# A minibinder against an ArsC family transcriptional regulator

The binder covers a largely helical surface of an ArsC family transcriptional regulator from Gammaproteobacteria. Alanines and leucines form a nonpolar patch there, bordered by acidic and other polar side chains.

Target sequence: MKSTDAKHSDNKIVGIKLFGIKNCDTVRKARQWLDSQGVKYQYHDFRDDGLSLETIQDWLNRIDSQALLNKRSTTWKNLDEATRSNLAEADIPALLAAHPTLIKRPVLEIGDRLSTGFNEKTWQQLIH

Starting minibinder, 65 residues: PPIELSPEEEKLLKEYLKYYLKNPKEMREKSDEERFVNIMRLVMGSEKRAKELWEVFKRWLKENQ

Structure prediction before any mutation:
Amino acid sequence: MKSTDAKHSDNKIVGIKLFGIKNCDTVRKARQWLDSQGVKYQYHDFRDDGLSLETIQDWLNRIDSQALLNKRSTTWKNLDEATRSNLAEADIPALLAAHPTLIKRPVLEIGDRLSTGFNEKTWQQLIH
Amino acid sequence: PPIELSPEEEKLLKEYLKYYLKNPKEMREKSDEERFVNIMRLVMGSEKRAKELWEVFKRWLKENQ
Repeated sequence: MKSTDAKHSDNKIVGIKLFGIKNCDTVRKARQWLDSQGVKYQYHDFRDDGLSLETIQDWLNRIDSQALLNKRSTTWKNLDEATRSNLAEADIPALLAAHPTLIKRPVLEIGDRLSTGFNEKTWQQLIH
Repeated sequence: PPIELSPEEEKLLKEYLKYYLKNPKEMREKSDEERFVNIMRLVMGSEKRAKELWEVFKRWLKENQ
């Protein structure tokens, strides 16, 4: 098994990363689900480990900003209307780095694939 | 007195510069300051600092055009 292929339940070689905030219920549920599937992953906490501008820009090269923006957050709701309606593509990485609650949580990264928000059906397809 | 940038602020402004040099059509001169300052106020937590960053960014744009 391990001597020829790391395909088994040990997925560290595949480079699975989970990003979130550890006190978030959805992130907790996602971690429990990954554990139940025997998936190994590296957890990154937005508050404890930070979130670089480079990481966010890399994500935005792979998924649409609308898939990443958490418009239900208090931070988003407190933006004035002019700011929300005139947001430029260049503004988004800076906002997300400064206010990680603007990011849909969790973010699952597997190779080149990204998924935001916990969705069991989608994640079953990504890990299999 | 010259405006000194933190390493994080310098990195942020360099990413803005990189974006706008690649996408010159997205610069709208009359509204660019207002949009930039509104965003940077949220990012920096200070309107004064946001305006200082705008002055630096505006100078960098001139130097790179």

Initially, the binder's first helix sets Lys11 against target Glu54, Glu15 against Gln57, Leu12 against Ala94, and Tyr19 against Glu89 and Ala90. Its second helix gathers Ile39, Leu42 and Val43 around target Leu95. The helices converge on target Asp91, which accepts a hydrogen bond from binder Tyr16 and forms a salt bridge with binder Arg35.

Every structure and binding outcome here is computed rather than measured. Each variant is built on, and compared with, the best design so far, called the incumbent.

## The surface around target Asp91 and Leu95

Y16L+M40R+L42I in the binder is expected to lower affinity for the target. Leu16 still touches target Ala90 but has no hydroxyl to offer Asp91, which gains a salt bridge from binder Arg40. Ile42 keeps the backbone hydrogen bond to target His99 but leaves Leu79 and Leu95. Elsewhere, binder Asn38 gains a hydrogen bond to target Asp80, while binder Lys11 loses its salt bridge. The new polar contacts apparently fail to repay these losses.

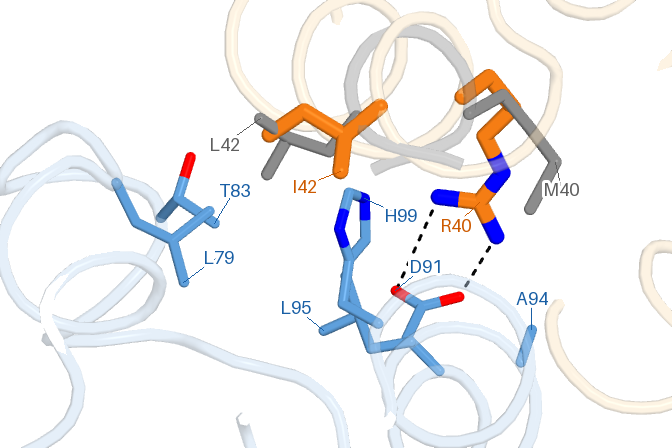
L42I and M40R, with old side chains gray, new ones orange, and target residues including Leu79, Asp91, Leu95 and His99 blue. Throughout, dashed lines are the polar contacts of just the one model drawn; the text counts only contacts that most of the models share.

In the E15D+M40R variant, predicted recognition of the target is far poorer. Binder Glu15 normally hydrogen-bonds to target Gln57, and binder Met40 only grazes Ala94. Aspartate may be too short for that bond, and arginine brings charge near a nonpolar spot, but the variant cannot be placed reliably enough to check either idea.

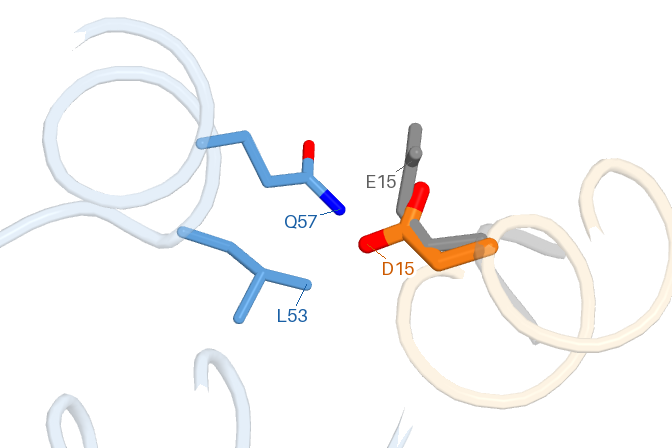
E15D laid onto the incumbent's pose, with target Leu53 and Gln57.

Y16A+I39E, when placed in the incumbent, shifts modelled binding very unfavorably, and no dependable arrangement of the complex emerges. Both original side chains contact target Asp91. Alanine removes the ring and its hydrogen bond, while glutamate puts a negative charge beside target Asp91 and Leu95, where repulsion and the cost of burial probably work against it.

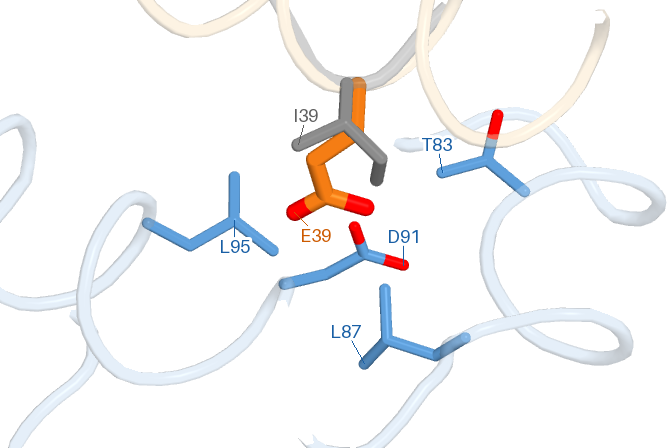
I39E laid onto the incumbent's pose, with target Thr83, Leu87, Asp91 and Leu95.

Introduced into the incumbent, Y20F+R35Q+V43A produces a large predicted loss in binding. The binder's position becomes uncertain, so only the old contacts offer clues. Neutral Gln35 cannot form the salt bridge to target Asp91, and Ala43 offers less bulk to target Ala94, Leu95 and Ala98. Binder Tyr20 merely brushes the target, though its share cannot be separated.

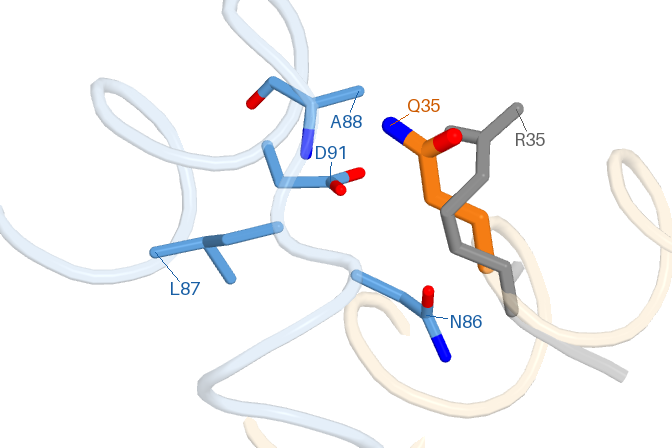
R35Q overlaid on the incumbent's pose, near target Asn86 and Asp91.

R35K+I39F is predicted to render the binder far less sticky toward the target, with no well-defined complex. Lys35 preserves the charge facing target Asp91 but lacks arginine's reach and flat array of hydrogen-bond donors. Phe39 stays hydrophobic but may crowd the space beside target Leu95. Keeping the chemical class at both positions appears insufficient.

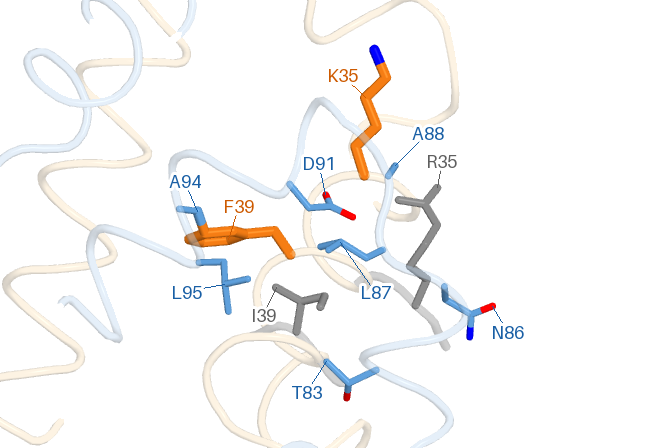
I39F and R35K, with target residues including Asn86, Asp91 and Leu95.

Given L42F+V43S+W60L, the model expects greatly diminished binding and cannot settle on a pose. Binder Leu42 and Val43 both normally lean on target Leu95, and Ser43 would bring a hydroxyl to that nonpolar patch. Binder Trp60, in the third helix, has no lasting target contact, so any effect of replacing it may run through the binder's fold.

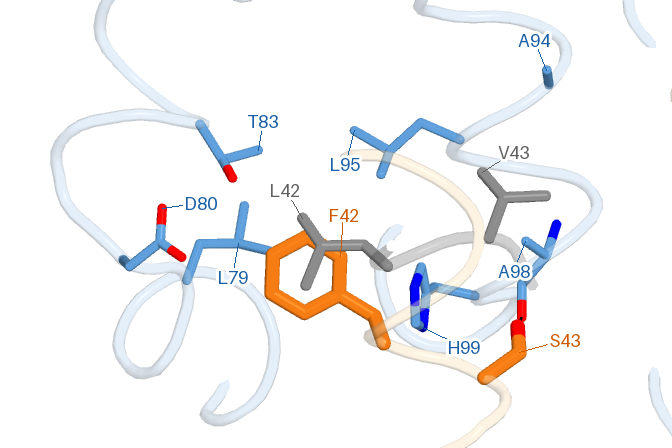
L42F and V43S, with target Leu79, Ala94, Leu95, Ala98 and His99 among the residues drawn.

E15I+R35E+I39W in the binder is expected to lower affinity sharply. No trustworthy structure results, but each substitution has a plausible cost. Ile15 cannot make the side-chain hydrogen bond to target Gln57, Glu35 confronts target Asp91 with a like charge, and Trp39 puts a double ring where isoleucine fits against the target.

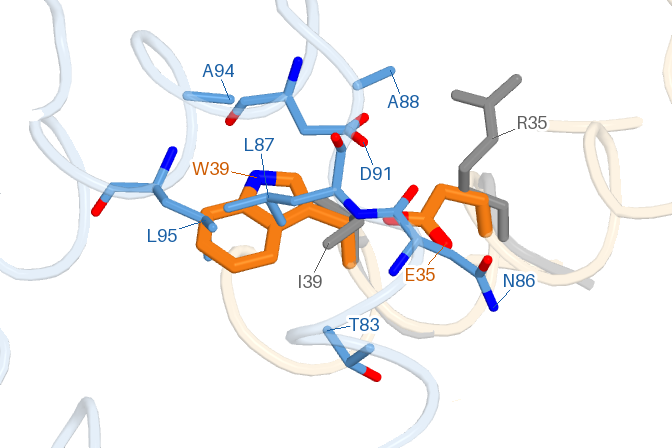
I39W and R35E laid onto the incumbent's pose, near target Asn86, Asp91 and Leu95.

In the L12I+I39L+L42F variant, predicted recognition is essentially intact. Ile12 retains the contact with target Ala94. Phe42 keeps the contacts of leucine and spreads onto target Thr75 and His99, while binder Leu39 and Val43 lose touch with target Leu95. Gains and losses may cancel, and the tolerance of Phe42 suggests that V43S or W60L drives the earlier loss. The starting design remains the incumbent.

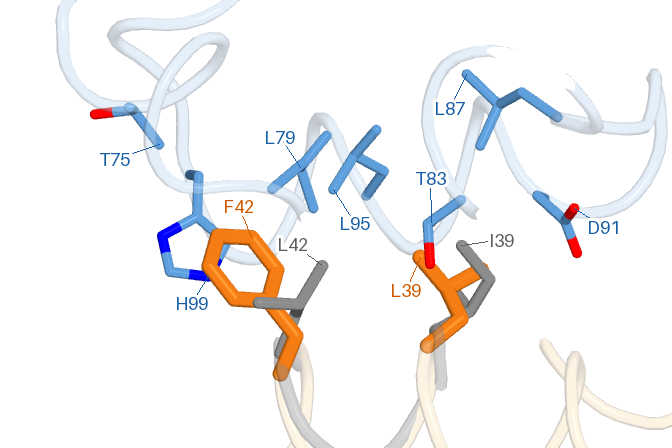
L42F and I39L, with target residues including Thr75, Leu79, Asp91, Leu95 and His99.

## The edge at target Leu53 and Gln57, and the adjoining patch

S6T+E8S+G45K, when placed in the incumbent, favorably shifts predicted binding. Whereas Glu8 has no persistent partner, Ser8 rests against target Leu53 and makes a backbone hydrogen bond to Gln57. Positions 6 and 45 engage the target neither before nor after. The binder also moves: its Lys11 trades target Glu54 for Gln57, its Leu42 trades Leu79 for Ala98, its Ile39 reaches Ala94, and its Glu15 leaves Gln57. A small neutral residue may allow a closer approach near target Glu54. All three substitutions are carried forward.

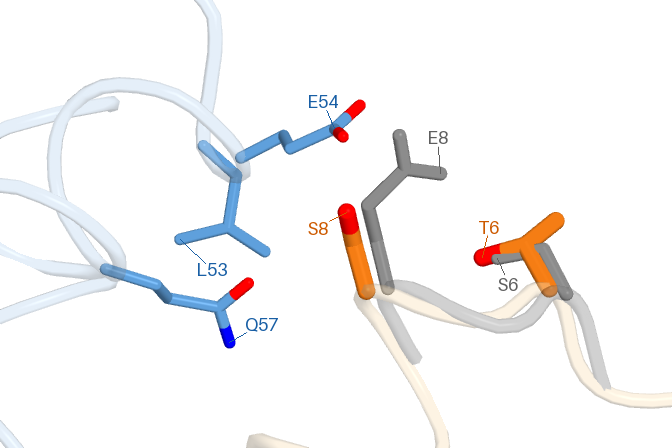
E8S and S6T, with the old binder laid onto the new pose beside target Leu53, Glu54 and Gln57.

Introduced into this new incumbent, E15D+R35N+V43I produces a large loss in computed binding and leaves the pose unresolved. Binder Arg35 now touches target Thr83, hydrogen-bonds to the backbone of Asn86 and pairs with Asp91, a network that short, neutral asparagine is unlikely to reproduce. Ile43 may overfill the space at target Ala94, Ala97 and Ala98. Binder Glu15 has little contact left to lose.

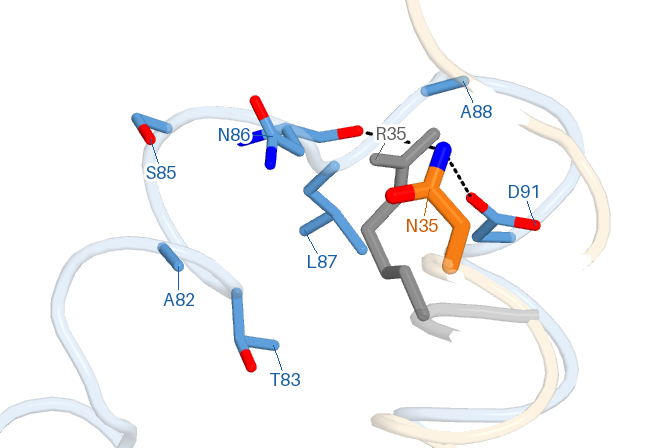
R35N, with target residues including Thr83, Asn86 and Asp91.

K11D+L12T+L42D renders the binder much less sticky in the prediction, which finds no convincing placement. In the incumbent, Lys11, Leu12 and Leu42 lie against target Gln57, Pro93 and Ala98, respectively. The variant gives up two hydrophobic side chains and adds negative charge opposite an already acidic surface, either of which could be costly.

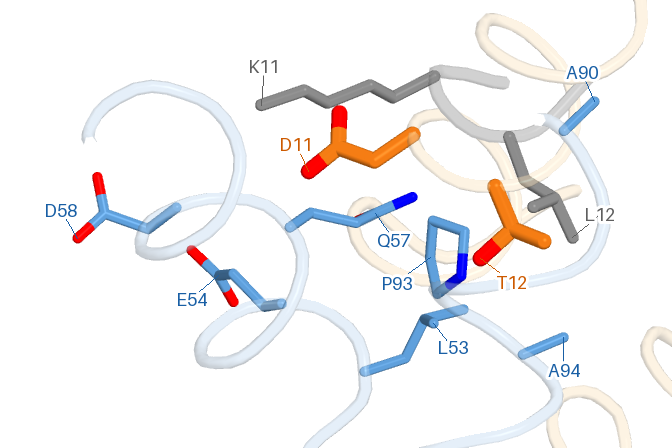
L12T and K11D overlaid on the incumbent's pose, near target Glu54, Gln57, Asp58 and Pro93.

Given S8E+R28E, the model expects diminished binding. Restoring binder Glu8 removes the contacts with target Leu53 and Gln57, and binder Val43 slips off target Ala97. Glu28 also lacks arginine's faint contact with target Asn86. The result supports a role for Ser8, although the accompanying charge reversal prevents a clean attribution.

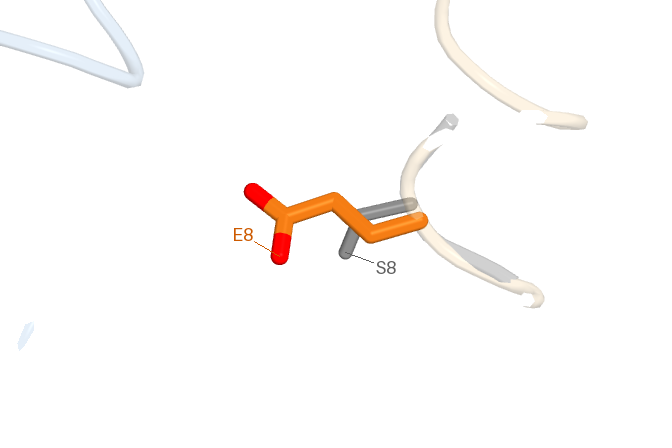
S8E, with the old binder laid onto the new pose and no target residue near enough to draw.

Y16F+I39V in the binder is expected to lower affinity greatly, leaving the bound geometry in doubt. Phe16 lacks the hydroxyl that bonds to target Asp91. Val39 is one carbon smaller than the isoleucine that nestles among target Thr83, Asp91, Ala94 and Leu95. So large a response to such small deletions suggests that at least one of these positions needs a precise fit.

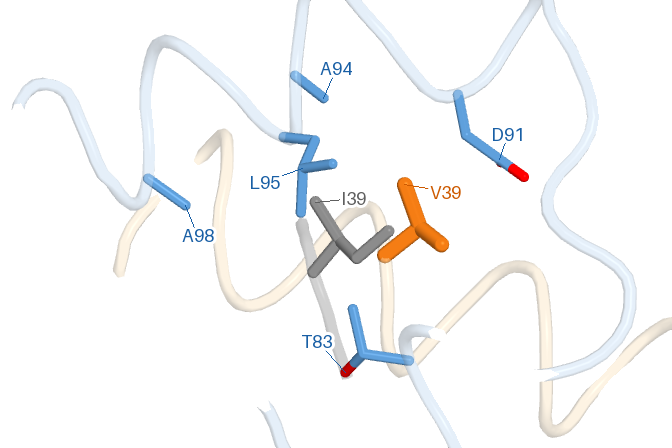
I39V laid onto the incumbent's pose, near target Thr83, Asp91, Ala94 and Leu95.

## The binder's periphery and its contact helices

In the E47K+K48E variant, predicted recognition of the target is better. These neighbors in the binder's third helix swap charges, and neither holds a stable target contact in either form. The contacts therefore do not explain the gain, though helix stability or longer-range electrostatics could contribute. Both substitutions join the incumbent.

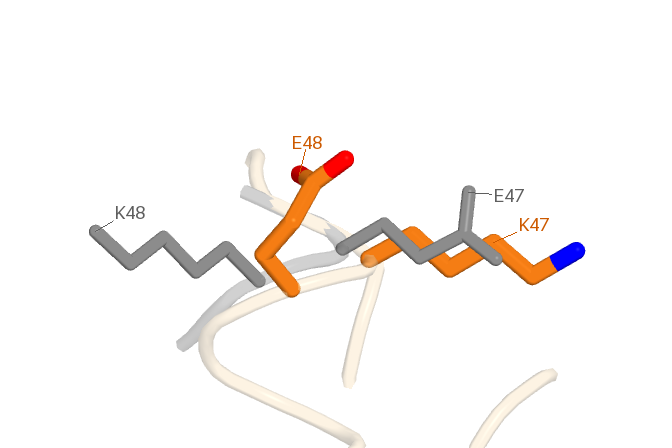
E47K and K48E, with no target residue close enough to be shown.

R35Q+V43I, when placed in the incumbent, shifts computed binding very unfavorably, and the binder has no assured position. Gln35 gives up the charge that pairs with target Asp91, while Ile43 adds bulk against target Ala94, Ala97 and Ala98. Both substitutions appear in earlier large losses, but neither is tested alone.

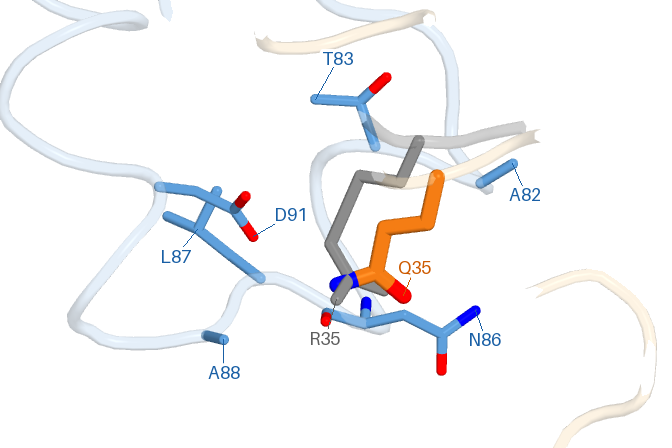
R35Q overlaid on the incumbent's pose, near target Thr83, Asn86 and Asp91.

Introduced into the incumbent, M27F+M40I produces a predicted gain in binding. Binder position 27 has no regular target partner before or after, Ile40 only skims target Ala94 where methionine rests against it, and binder Leu12 loses a contact with target Leu53. These changes do not account for the gain; replacing two flexible methionines may instead firm up the binder. The pair is carried forward.

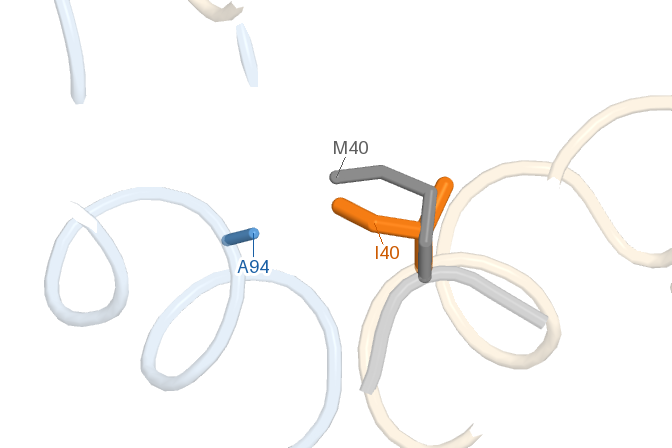
M40I beside target Ala94.

S8Q+Y16G is predicted to render the binder far less sticky, with no credible docking arrangement. Gln8 may be too large for the close approach that serine makes to target Gln57. Gly16 strips away the side chain that covers target Ala90 and bonds to Asp91, and glycine also tends to destabilize helices.

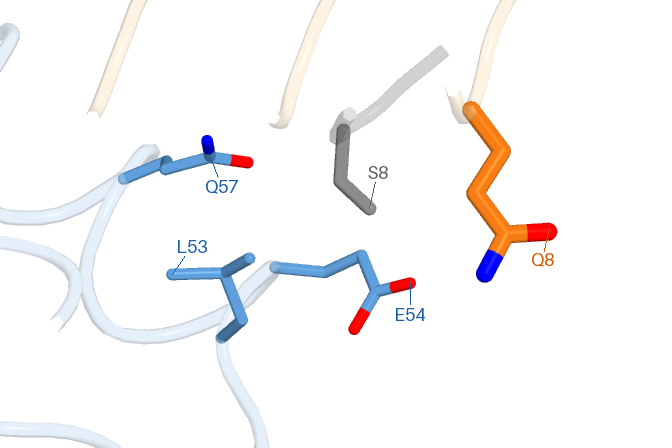
S8Q laid onto the incumbent's pose, with target Leu53, Glu54 and Gln57.

Given K11R+Y16R, the model expects strongly diminished binding. Arg11 stays against target Gln57 and exchanges a hydrogen bond to Asn61 for a salt bridge with Asp58. Arg16 stays on target Ala90 and forms a salt bridge with Asp91, but binder Arg35 and Ile39 lose their close packing against that aspartate. A second arginine may crowd the site, so that the added salt bridges come at the expense of fit.

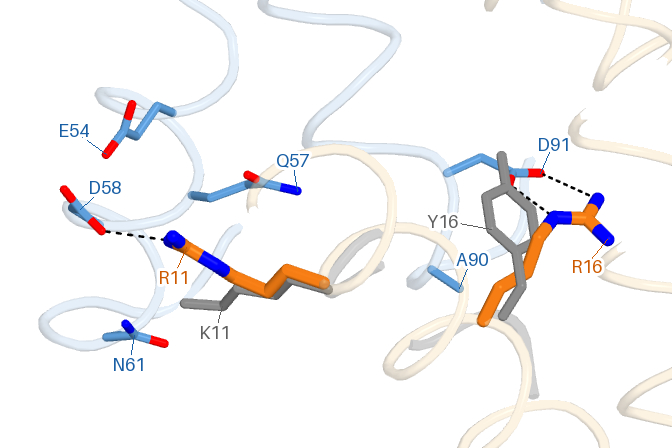
K11R and Y16R, with target residues including Gln57, Asp58, Asn61, Ala90 and Asp91.

## The interface as a whole

The best design carries S6T+E8S+M27F+M40I+G45K+E47K+K48E. It is predicted to bind far better than the starting design, and its interface is modelled with confidence.

Final sequence: PPIELTPSEEKLLKEYLKYYLKNPKEFREKSDEERFVNIIRLVMKSKERAKELWEVFKRWLKENQ

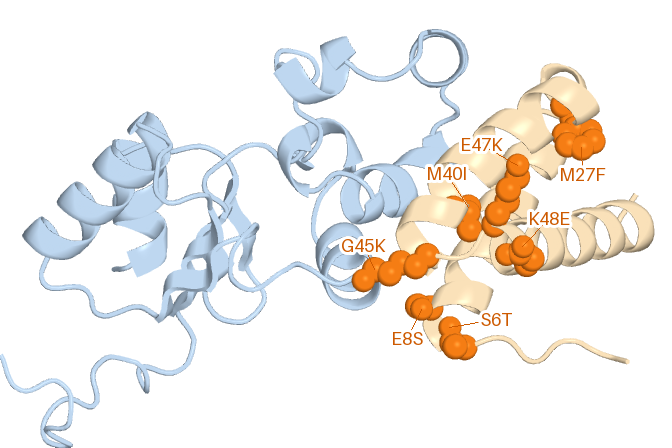
The final complex, with the target pale blue, the binder pale orange and side chains that differ from the start as orange spheres.

The predictions favor a binder organized around target Asp91, with tyrosine at position 16 donating a hydrogen bond, arginine at 35 supplying a salt bridge, and a mid-sized aliphatic residue at 39. Isoleucine is retained there, and leucine is tolerated in one combination. The target's alanine-rich patch appears to suit a compact valine at binder position 43 and a hydrophobic residue at 42, either leucine or, in the starting pose, phenylalanine. At the edges, binder Tyr19 covers target Ala88 to Ala90, while a small Ser8 and Lys11 engage target Gln57.

The predictions disfavor variants that bring acidic side chains to this face, put aromatic bulk at binder position 39, or replace Tyr16, Arg35 or Val43, even conservatively. These preferences are inferred from combined substitutions. Every predicted gain leaves those central residues in place and changes the rim of the interface or positions outside it.